# Shaping an antibody interface against KhpA

The starting design is an antibody Fv set against the helices, loops and one strand of KhpA, a bacterial RNA-binding protein. All structures and binding effects described here are inferred by computation, not observed.

Target: MKTALSYIISSLVDSPDKVSITEEGDGELITFKVTVGKDDMGKVIGKNGKVIRAIRNVLKIPAIKQNKKINIVLEESQS

Starting design: VH: QVQLVQSEAEVKKPGSSVKVSCKASGGTFSNYAFSWVRQAPGQGLEWMGGIDLKLQVKNYAQKFQGRVTITADKSTSTAYMELSSLRSEDTAVYYCARSLSDDDRYSVGNLAYWGQGTLVTVSS VL: DIQMTQSPSSLSASVGDRVTITCRASQSIDSDLNWYQQKPGKAPKLLIYAASSLHSGVPSRFSGSGSGTDFTLTISSLQPEDFATYYCQQADSVRPTFGQGTKVEIK

Co-folded model of the target and the binder:
């Protein structure tokens, strides 16, 4: 799941070197904290949030197969 | 009734940090977006950043890069804004504001409900 | 970021006057424009969203129009409680921005 998310995010952005994904979870819930460069936030969110919602929908399938819930948190890089 | 109640006014020294709270009531807290907007004395409104809790997205104005952190605590229905490395020009009233609707849209800019404001004074 | 320019910066008007405030965006924002009213010492109050939609509880003398880059707030008959500062704000981009404000004063 993390590798697929990384591939999708890196394909959407202009600065893939600023992409960071960390995984947190306690068995039932997996949280991916995604950081992108400030100029790439709009590309990942999309008009009216359509892109970020689509990313979550794509990851639902492998999450269901592993009996897990997925949480994706997106924020801009501050450094 | 939608209500946003902010923490009390603060006086800070340059170089320190401030954390302002915004307790929300009315509706389901995690279905909305919350933004922080400041206003220096005699000046206009300036968006600092926001958190869309439904979409789980945080975004910040470029001007505050590296100095602002926005968080939320769902268990207390409270949003927070922390501004670090304070300067005298950060003296302002800081408002929290909540999005208009609980739809699926990214909504940090649709600011229907506002807190009372928190005056932060930075003096040397 | 999208820059929002309001015109005029201030105006003087009498009760009963028709008041028009304009807002220009540095690029097309479709109809994703909001208008706010702010009185001294008070939080802003949402008046208009989506360029022309009246927020709940806002008097019908307020109206908004425009799309793309040019937007207008109109007060058809100014009332004593309408003396305030008005802000436009784009909600099209992921980083909202405000205009500099228009102060409406008693003539």
């Amino acid at each position: 799941m993390k590798t697929a998310l990384s591939y999708i995010i890196s394909s959407l952005v202009d600065s893939p070197d600023k992409v960071s994904i960390t995984e947190e979870g306690d068995g039932e819930l997996i949280t991916f904290k995604v950081t992108v460069g400030k100029d790439d936030m709009g590309k990942v969110i999309g008009k009216n949030g359509k892109v970020i919602r689509a990313i979550r929908n794509v990851l639902k399938i492998p999450a269901i197969k592993q009996n897990k819930k997925i949480n994706i948190v997106l924020e801009e890089s501050q450094s | 009734q939608v209500q946003l109640v902010q923490s009390e006014a603060e006086v800070k020294k340059p170089g320190s940090s401030v954390k302002v709270s915004c307790k929300a009531s009315g509706g389901t807290f995690s279905n909305y977006a919350f933004s922080w907007v400041r206003q220096a004395p005699g000046q206009g409104l300036e968006w600092m950043g926001g958190i869309d809790l439904k979409l789980q997205v945080k975004n910040y104005a470029q001007k505050f890069q590296g100095r602002v952190t926005i968080t939320a605590d769902k268990s207390t229905s409270t949003a927070y804004m922390e501004l670090s490395s304070l300067r005298s020009e950060d003296t302002a009233v800081y408002y929290c504001a909540r999005s208009l609707s609980d739809d699926d849209r990214y909504s940090v800019g649709n600011l229907a409900y506002w807190g009372q404001g928190t005056l932060v004074t930075v003096s040397s | 970021d999208i820059q929002m320019t309001q015109s005029p910066s201030s105006l003087s008007a009498s009760v009963g006057d028709r008041v028009t405030i304009t807002c220009r965006a540095s690029q097309s924002i479709d109809s994703d424009l909001n208008w706010y009213q702010q009185k001294p010492g008070k939080a802003p109050k949402l008046l208009i969203y989506a360029a022309s939609s009246l927020h709940s509880g806002v008097p019908s003398r307020f109206s908004g129009s425009g799309s793309g880059t040019d937007f207008t707030l109109t007060i058809s008959s100014l009332q004593p409680e309408d003396f305030a500062t008005y802000y436009c704000q784009q909600a099209d981009s992921v980083r909202p921005t405000f205009g500099q404000g228009t102060k409406v004063e008693i003539k």

Numbering is sequential along each chain, and binder residues are marked heavy-chain or light-chain. Heavy-chain CDR-H2 pairs its backbone with target Leu74, while CDR-H3 reaches target Ile45, Asn48 and Arg53. Light-chain Asp30, Asp32 and Asp92 form salt bridges with target Lys47. Each step modifies the reference, the best design so far.

## Step 1: heavy-chain L55F/Y106H, light-chain R95I

Heavy-chain Leu55 rests against target Arg53, and heavy-chain Tyr106 against target Ile45. Light-chain Arg95 touches target Lys38 and bridges to Glu76. What follows from replacing all three?

Prediction: Predicted affinity is much lower, and the model cannot place the variant reliably. Isoleucine cannot form the salt bridge, which may contribute.

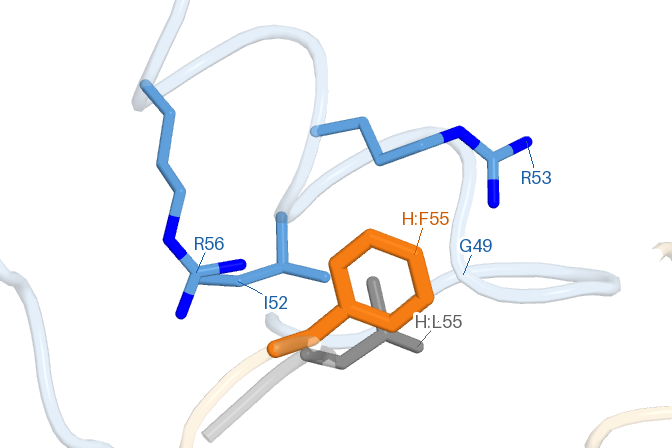
Heavy-chain L55F overlaid on the earlier pose near target Ile52, Arg53 and Arg56, with the old side chain gray, the new orange and target residues blue. Here and below, any dashes link polar atoms that lie close in one sampled model; the description keeps to bonds found in a majority of the models.

## Step 2: heavy-chain Q56W, light-chain V94P/R95S

Heavy-chain Gln56 hydrogen-bonds to target Asn71, light-chain Val94 covers target Gly42 and Ile45, and light-chain Arg95 reaches target Glu76. How do tryptophan, proline and serine compare?

Prediction: They are predicted to impair binding severely. The pose is uncertain, though tryptophan might crowd the strand and proline might distort CDR-L3.

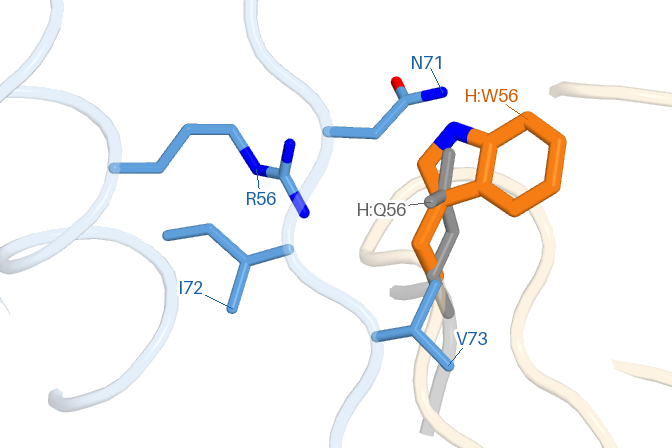
Heavy-chain Q56W near target Asn71, Ile72 and Val73.

## Step 3: heavy-chain L55P/V57I/Y106R

Heavy-chain Leu55 touches target Arg53, while heavy-chain Val57 and Tyr106 share target Ile45. What happens when all three change?

Prediction: The variant is far less likely to bind, by the model, and has no dependable pose. Proline may bend CDR-H2, and arginine puts charge beside a hydrophobic residue.

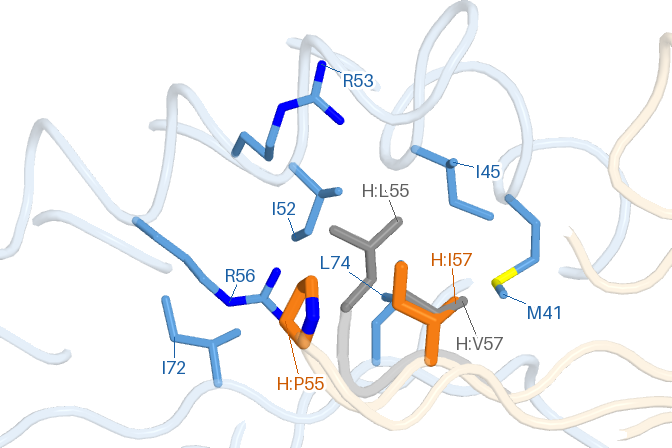
Heavy-chain L55P/V57I overlaid on the earlier pose near target Ile45, Arg53 and Leu74.

## Step 4: heavy-chain Q56E/K58Y

Both heavy-chain residues pair their backbones with target Leu74, and Lys58 also lies against target Glu75. Does altering their charges matter?

Prediction: The predicted effect is strongly negative. No reliable pose emerges, but a more negative CDR-H2 plausibly suits the acidic Glu75 poorly.

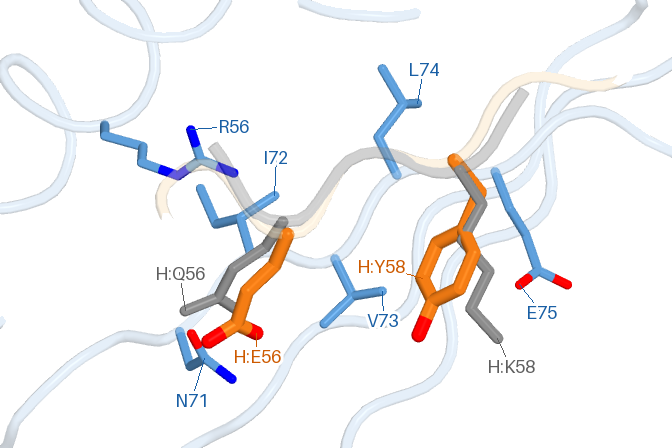
Heavy-chain Q56E/K58Y overlaid on the earlier pose beside target Asn71, Val73 and Glu75.

## Step 5: heavy-chain V57T, light-chain D92F

Heavy-chain Val57 touches target Ile45 and Leu74, and light-chain Asp92 pairs with target Lys47. What if the first turns polar and the second aromatic?

Prediction: Predicted affinity decreases, and the placement is uncertain. A hydroxyl in a hydrophobic patch or the removal of a salt bridge could be responsible.

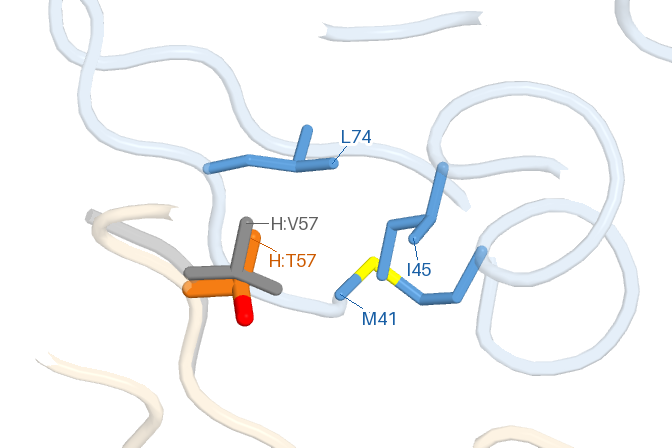
Heavy-chain V57T near target Met41, Ile45 and Leu74.

## Step 6: heavy-chain D104E, light-chain R95Y

Heavy-chain Asp104 touches target Arg53 and hydrogen-bonds to it through the backbone. Light-chain Arg95 spans target Lys38 and Glu76. What do a longer acid and a phenol ring do?

Prediction: The pair is predicted to improve binding and becomes the reference. Heavy-chain Glu104 adds a salt bridge to Arg53, probably through its extra reach. Light-chain Tyr95 hydrogen-bonds to Glu76 and the Lys38 backbone while also contacting target Met41. Light-chain Asp1 gains a salt bridge to Lys38, though heavy-chain Tyr60 loses its packing against Glu76. Either replacement could supply the benefit.

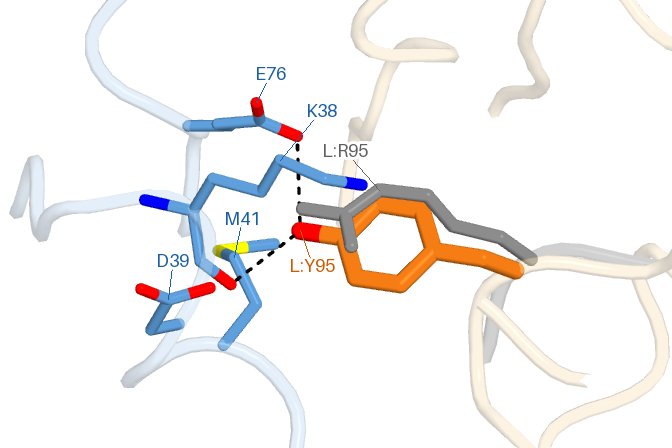
Light-chain R95Y among target Lys38, Met41 and Glu76.

## Step 7: heavy-chain Y106T, light-chain V94I

Heavy-chain Tyr106 and light-chain Val94 both meet target Ile45, and the valine also touches target Met41 and Gly42. What results when one shrinks and the other grows?

Prediction: Predicted affinity falls sharply, with no trustworthy pose. Threonine may cover Ile45 too thinly, or isoleucine may crowd the helix.

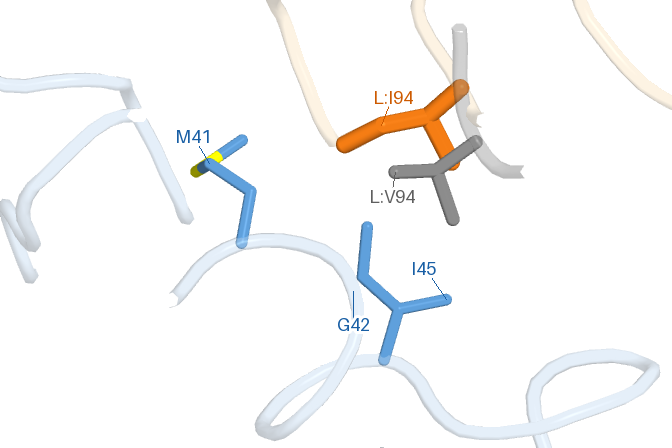
Light-chain V94I beside target Met41, Gly42 and Ile45.

## Step 8: heavy-chain K58Y/R105K/Y106R

Heavy-chain Lys58, Arg105 and Tyr106 touch target Glu75, Asn48 and Ile45, respectively. How does this redistribution of rings and charges fare?

Prediction: It is predicted to impair binding greatly, and the pose is unresolved. K58Y and Y106R each appeared in an earlier unfavorable combination, casting suspicion on both without isolating either.

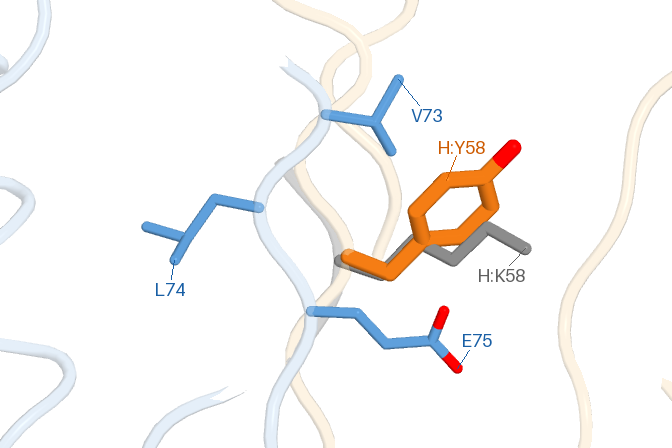
Heavy-chain K58Y overlaid on the earlier pose beside target Val73, Leu74 and Glu75.

## Step 9: heavy-chain T28I/Q56L/Y106F

Heavy-chain Thr28 has no lasting target contact. Heavy-chain Gln56 meets target Asn71 and Val73, and heavy-chain Tyr106 meets target Ile45. What comes of making all three less polar?

Prediction: Predicted affinity is higher, and all three carry into the new reference. Heavy-chain Leu56 exchanges the Asn71 hydrogen bond for packing along target Asn71, Ile72 and Val73. Heavy-chain Phe106 keeps Ile45 and gains a backbone hydrogen bond with target Asn48.

Heavy-chain Lys58 now bridges to target Glu75, heavy-chain Asn59 loosens from target Met41, and heavy-chain Ile28 stays uninvolved. Better nonpolar fit is a plausible explanation, though no single replacement can be credited.

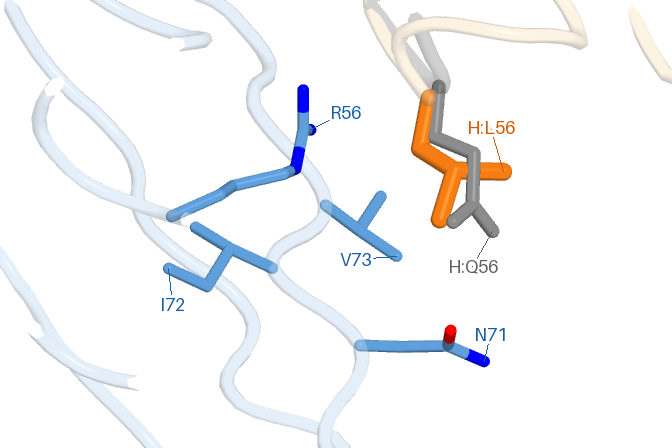
Heavy-chain Q56L near target Asn71, Ile72 and Val73.

## Step 10: light-chain D32Q/Y95W

Light-chain Asp32 pairs with target Lys47, while light-chain Tyr95 engages target Lys38, Met41 and Glu76. What do a neutral amide and a larger ring bring?

Prediction: The predicted effect is heavily negative. Light-chain Gln32 loses Lys47. Light-chain Trp95 still touches Lys38 and hydrogen-bonds to Glu76, but drops the Lys38 backbone bond, and both it and light-chain Val94 lose Met41. Lost charge pairing and poorer fit may both count.

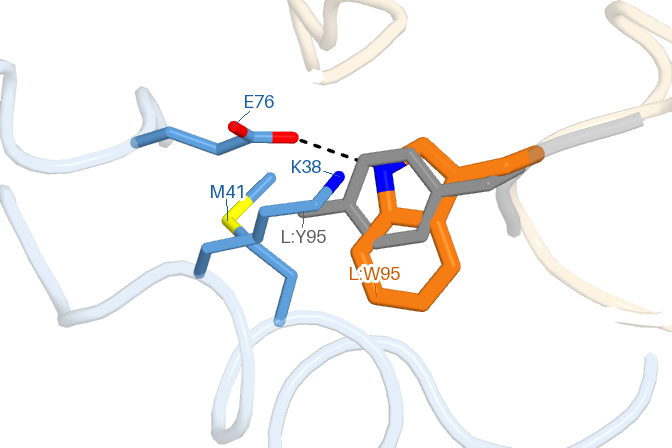
Light-chain Y95W near target Lys38, Met41 and Glu76.

## Step 11: heavy-chain R105N, light-chain V94F

Heavy-chain Arg105 leans on target Asn48, and light-chain Val94 on target Met41, Gly42 and Ile45. How do asparagine and phenylalanine serve here?

Prediction: By the model, binding is much less likely. Heavy-chain Asn105 retains Asn48, but light-chain Phe94 loses Met41, and heavy-chain Tyr60 loses its backbone bond to target Glu76. The bulky ring may shift the Fv, although these small contact changes hardly explain so large a drop.

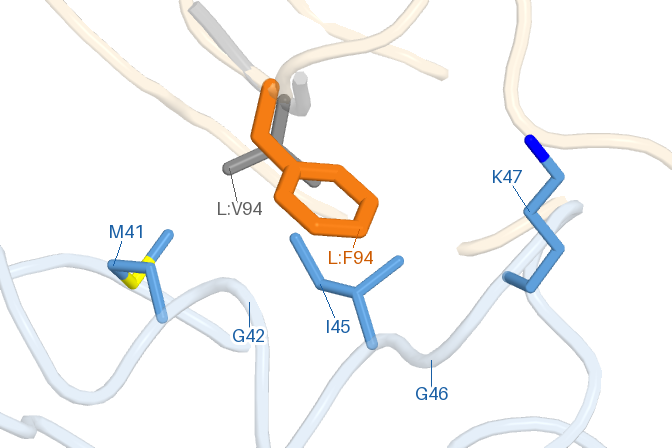
Light-chain V94F near target Met41, Gly42 and Ile45.

## Step 12: heavy-chain K58R/N59V

Heavy-chain Lys58 bridges to target Glu75, and heavy-chain Asn59 only grazes target Met41 and Glu76. What do arginine and valine change?

Prediction: Predicted affinity increases, making this the reference. Heavy-chain Arg58 keeps the same contacts, while heavy-chain Val59 brushes target Met41, Ile45 and Glu76. The contacts do not explain the gain, though valine may suit the partly hydrophobic surroundings.

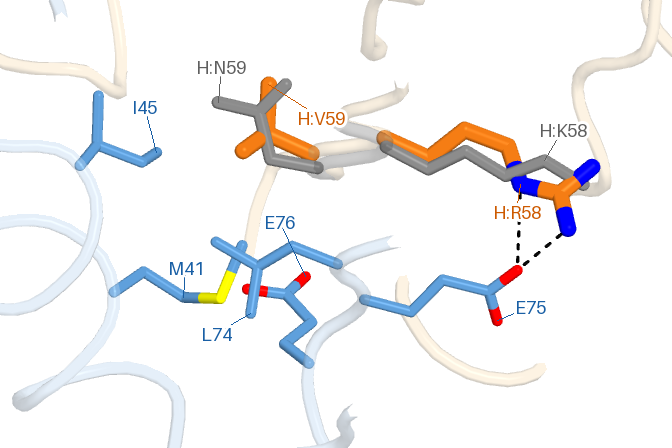
Heavy-chain K58R/N59V near target Met41, Ile45, Glu75 and Glu76.

## Step 13: heavy-chain L56E, light-chain Y95S

Heavy-chain Leu56 lies along target Asn71 and Val73, and light-chain Tyr95 contacts target Lys38, Met41 and Glu76. What happens with an acid and a small alcohol?

Prediction: Predicted affinity is far lower. Heavy-chain Glu56 hydrogen-bonds to Asn71 and keeps Val73, but light-chain Ser95 manages only a hydrogen bond to Lys38. Losing the ring's coverage probably hurts, as may placing charge against Val73.

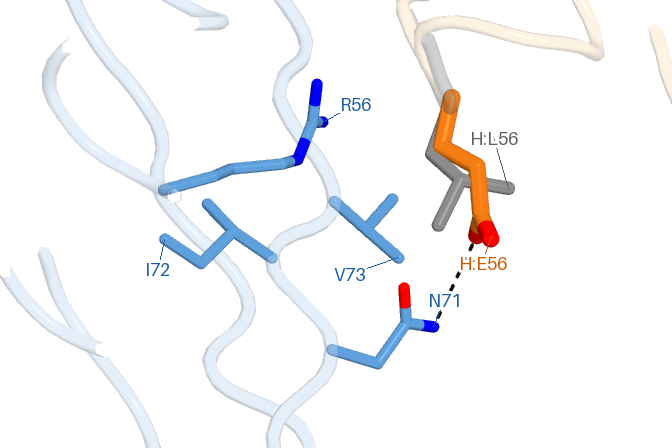
Heavy-chain L56E near target Asn71, Ile72 and Val73.

## Step 14: heavy-chain L55G, light-chain D92E

Heavy-chain Leu55 sits against target Ile52 and Arg53, and light-chain Asp92 pairs with target Lys47. What follows from removing one side chain and lengthening the other?

Prediction: The model expects this to impair binding substantially. Heavy-chain Gly55 keeps the backbone bond to target Arg56 but loses the packing, and light-chain Glu92 scarcely meets Lys47. Heavy-chain Arg58 also stops packing against target Glu75. Side-chain length seems to matter along with charge.

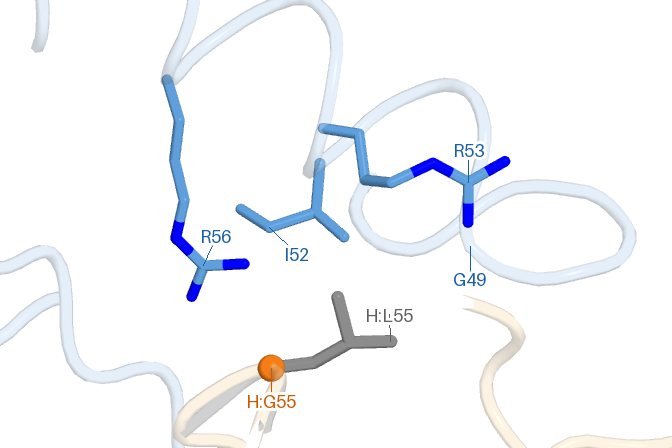
Heavy-chain L55G near target Ile52, Arg53 and Arg56.

## Step 15: heavy-chain R58K/D102E

Heavy-chain Arg58 bridges to target Glu75, whereas heavy-chain Asp102 has no regular target partner. Do these charge-preserving replacements register?

Prediction: Predicted affinity is essentially unchanged, and the reference stays. Heavy-chain Lys58 touches Glu75 without the salt bridge, and heavy-chain Glu102 remains uninvolved. Either basic residue seems acceptable, hinting that heavy-chain N59V mattered in step 12, though D102E clouds the comparison.

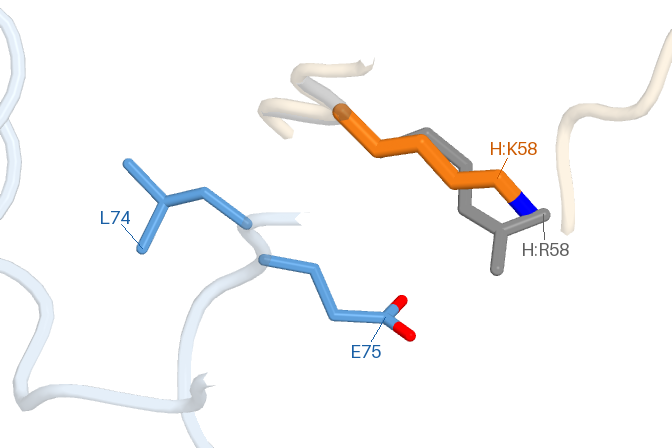
Heavy-chain R58K beside target Leu74 and Glu75.

## Step 16: heavy-chain L55T, light-chain D92Q

Heavy-chain Leu55 covers target Ile52 and Arg53, and light-chain Asp92 bridges to target Lys47. How do two neutral polar residues compare?

Prediction: Predicted affinity decreases steeply. Heavy-chain Thr55 keeps only the backbone bond to target Arg56, light-chain Gln92 reduces the salt bridge to a hydrogen bond, and heavy-chain Arg58 again loses its packing against target Glu75. As in step 14, lost packing and weaker charge pairing are both likely causes.

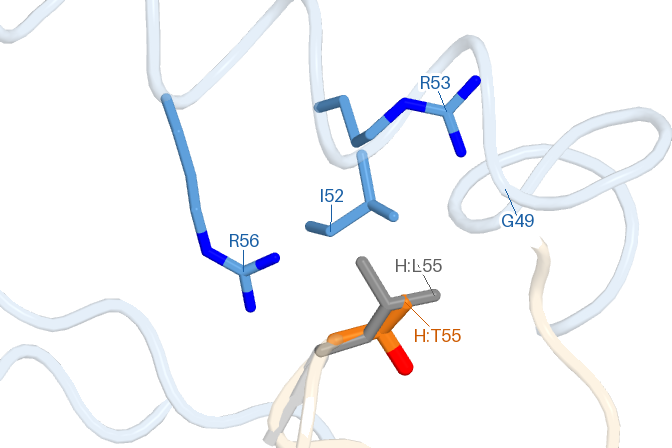
Heavy-chain L55T near target Ile52, Arg53 and Arg56.

## The final design

The best design comes from step 12 and carries heavy-chain T28I/Q56L/K58R/N59V/D104E/Y106F and light-chain R95Y. Its predicted affinity is much higher than the starting design's, and its interface is modelled with confidence.

Final design: VH: QVQLVQSEAEVKKPGSSVKVSCKASGGIFSNYAFSWVRQAPGQGLEWMGGIDLKLLVRVYAQKFQGRVTITADKSTSTAYMELSSLRSEDTAVYYCARSLSDDERFSVGNLAYWGQGTLVTVSS VL: DIQMTQSPSSLSASVGDRVTITCRASQSIDSDLNWYQQKPGKAPKLLIYAASSLHSGVPSRFSGSGSGTDFTLTISSLQPEDFATYYCQQADSVYPTFGQGTKVEIK

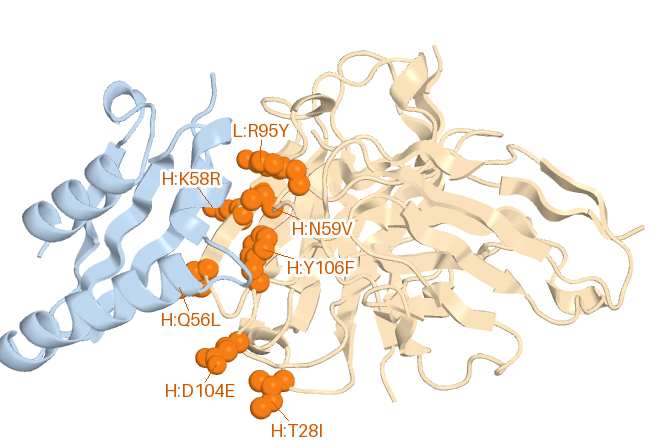
The final complex, with the target pale blue, the binder pale orange and side chains that differ from the start as orange spheres.

## What KhpA wants from a binder

Because replacements come in groups, these preferences are inferences. The predictions favor a CDR-H2 that pairs its backbone with target Leu74 and presents aliphatic side chains: heavy-chain Leu55 against target Ile52 and Arg53, Leu56 against Val73, and Val57 against Ile45 and Leu74. Valine also appears suitable at heavy-chain 59.

Around target Met41 and Ile45, they favor heavy-chain Phe106 and a compact light-chain Val94, with light-chain Tyr95 combining packing and hydrogen bonds between target Lys38 and Glu76. Charges are best matched: light-chain aspartates 30, 32 and 92 for target Lys47, heavy-chain Glu104 for target Arg53, and arginine or lysine at heavy-chain 58 for target Glu75.

The predictions argue against replacing heavy-chain Leu55 with small residues, enlarging light-chain Val94, putting an acid at heavy-chain 56 or tyrosine at 58, placing small or charged residues at heavy-chain 106, and disturbing the aspartates around target Lys47.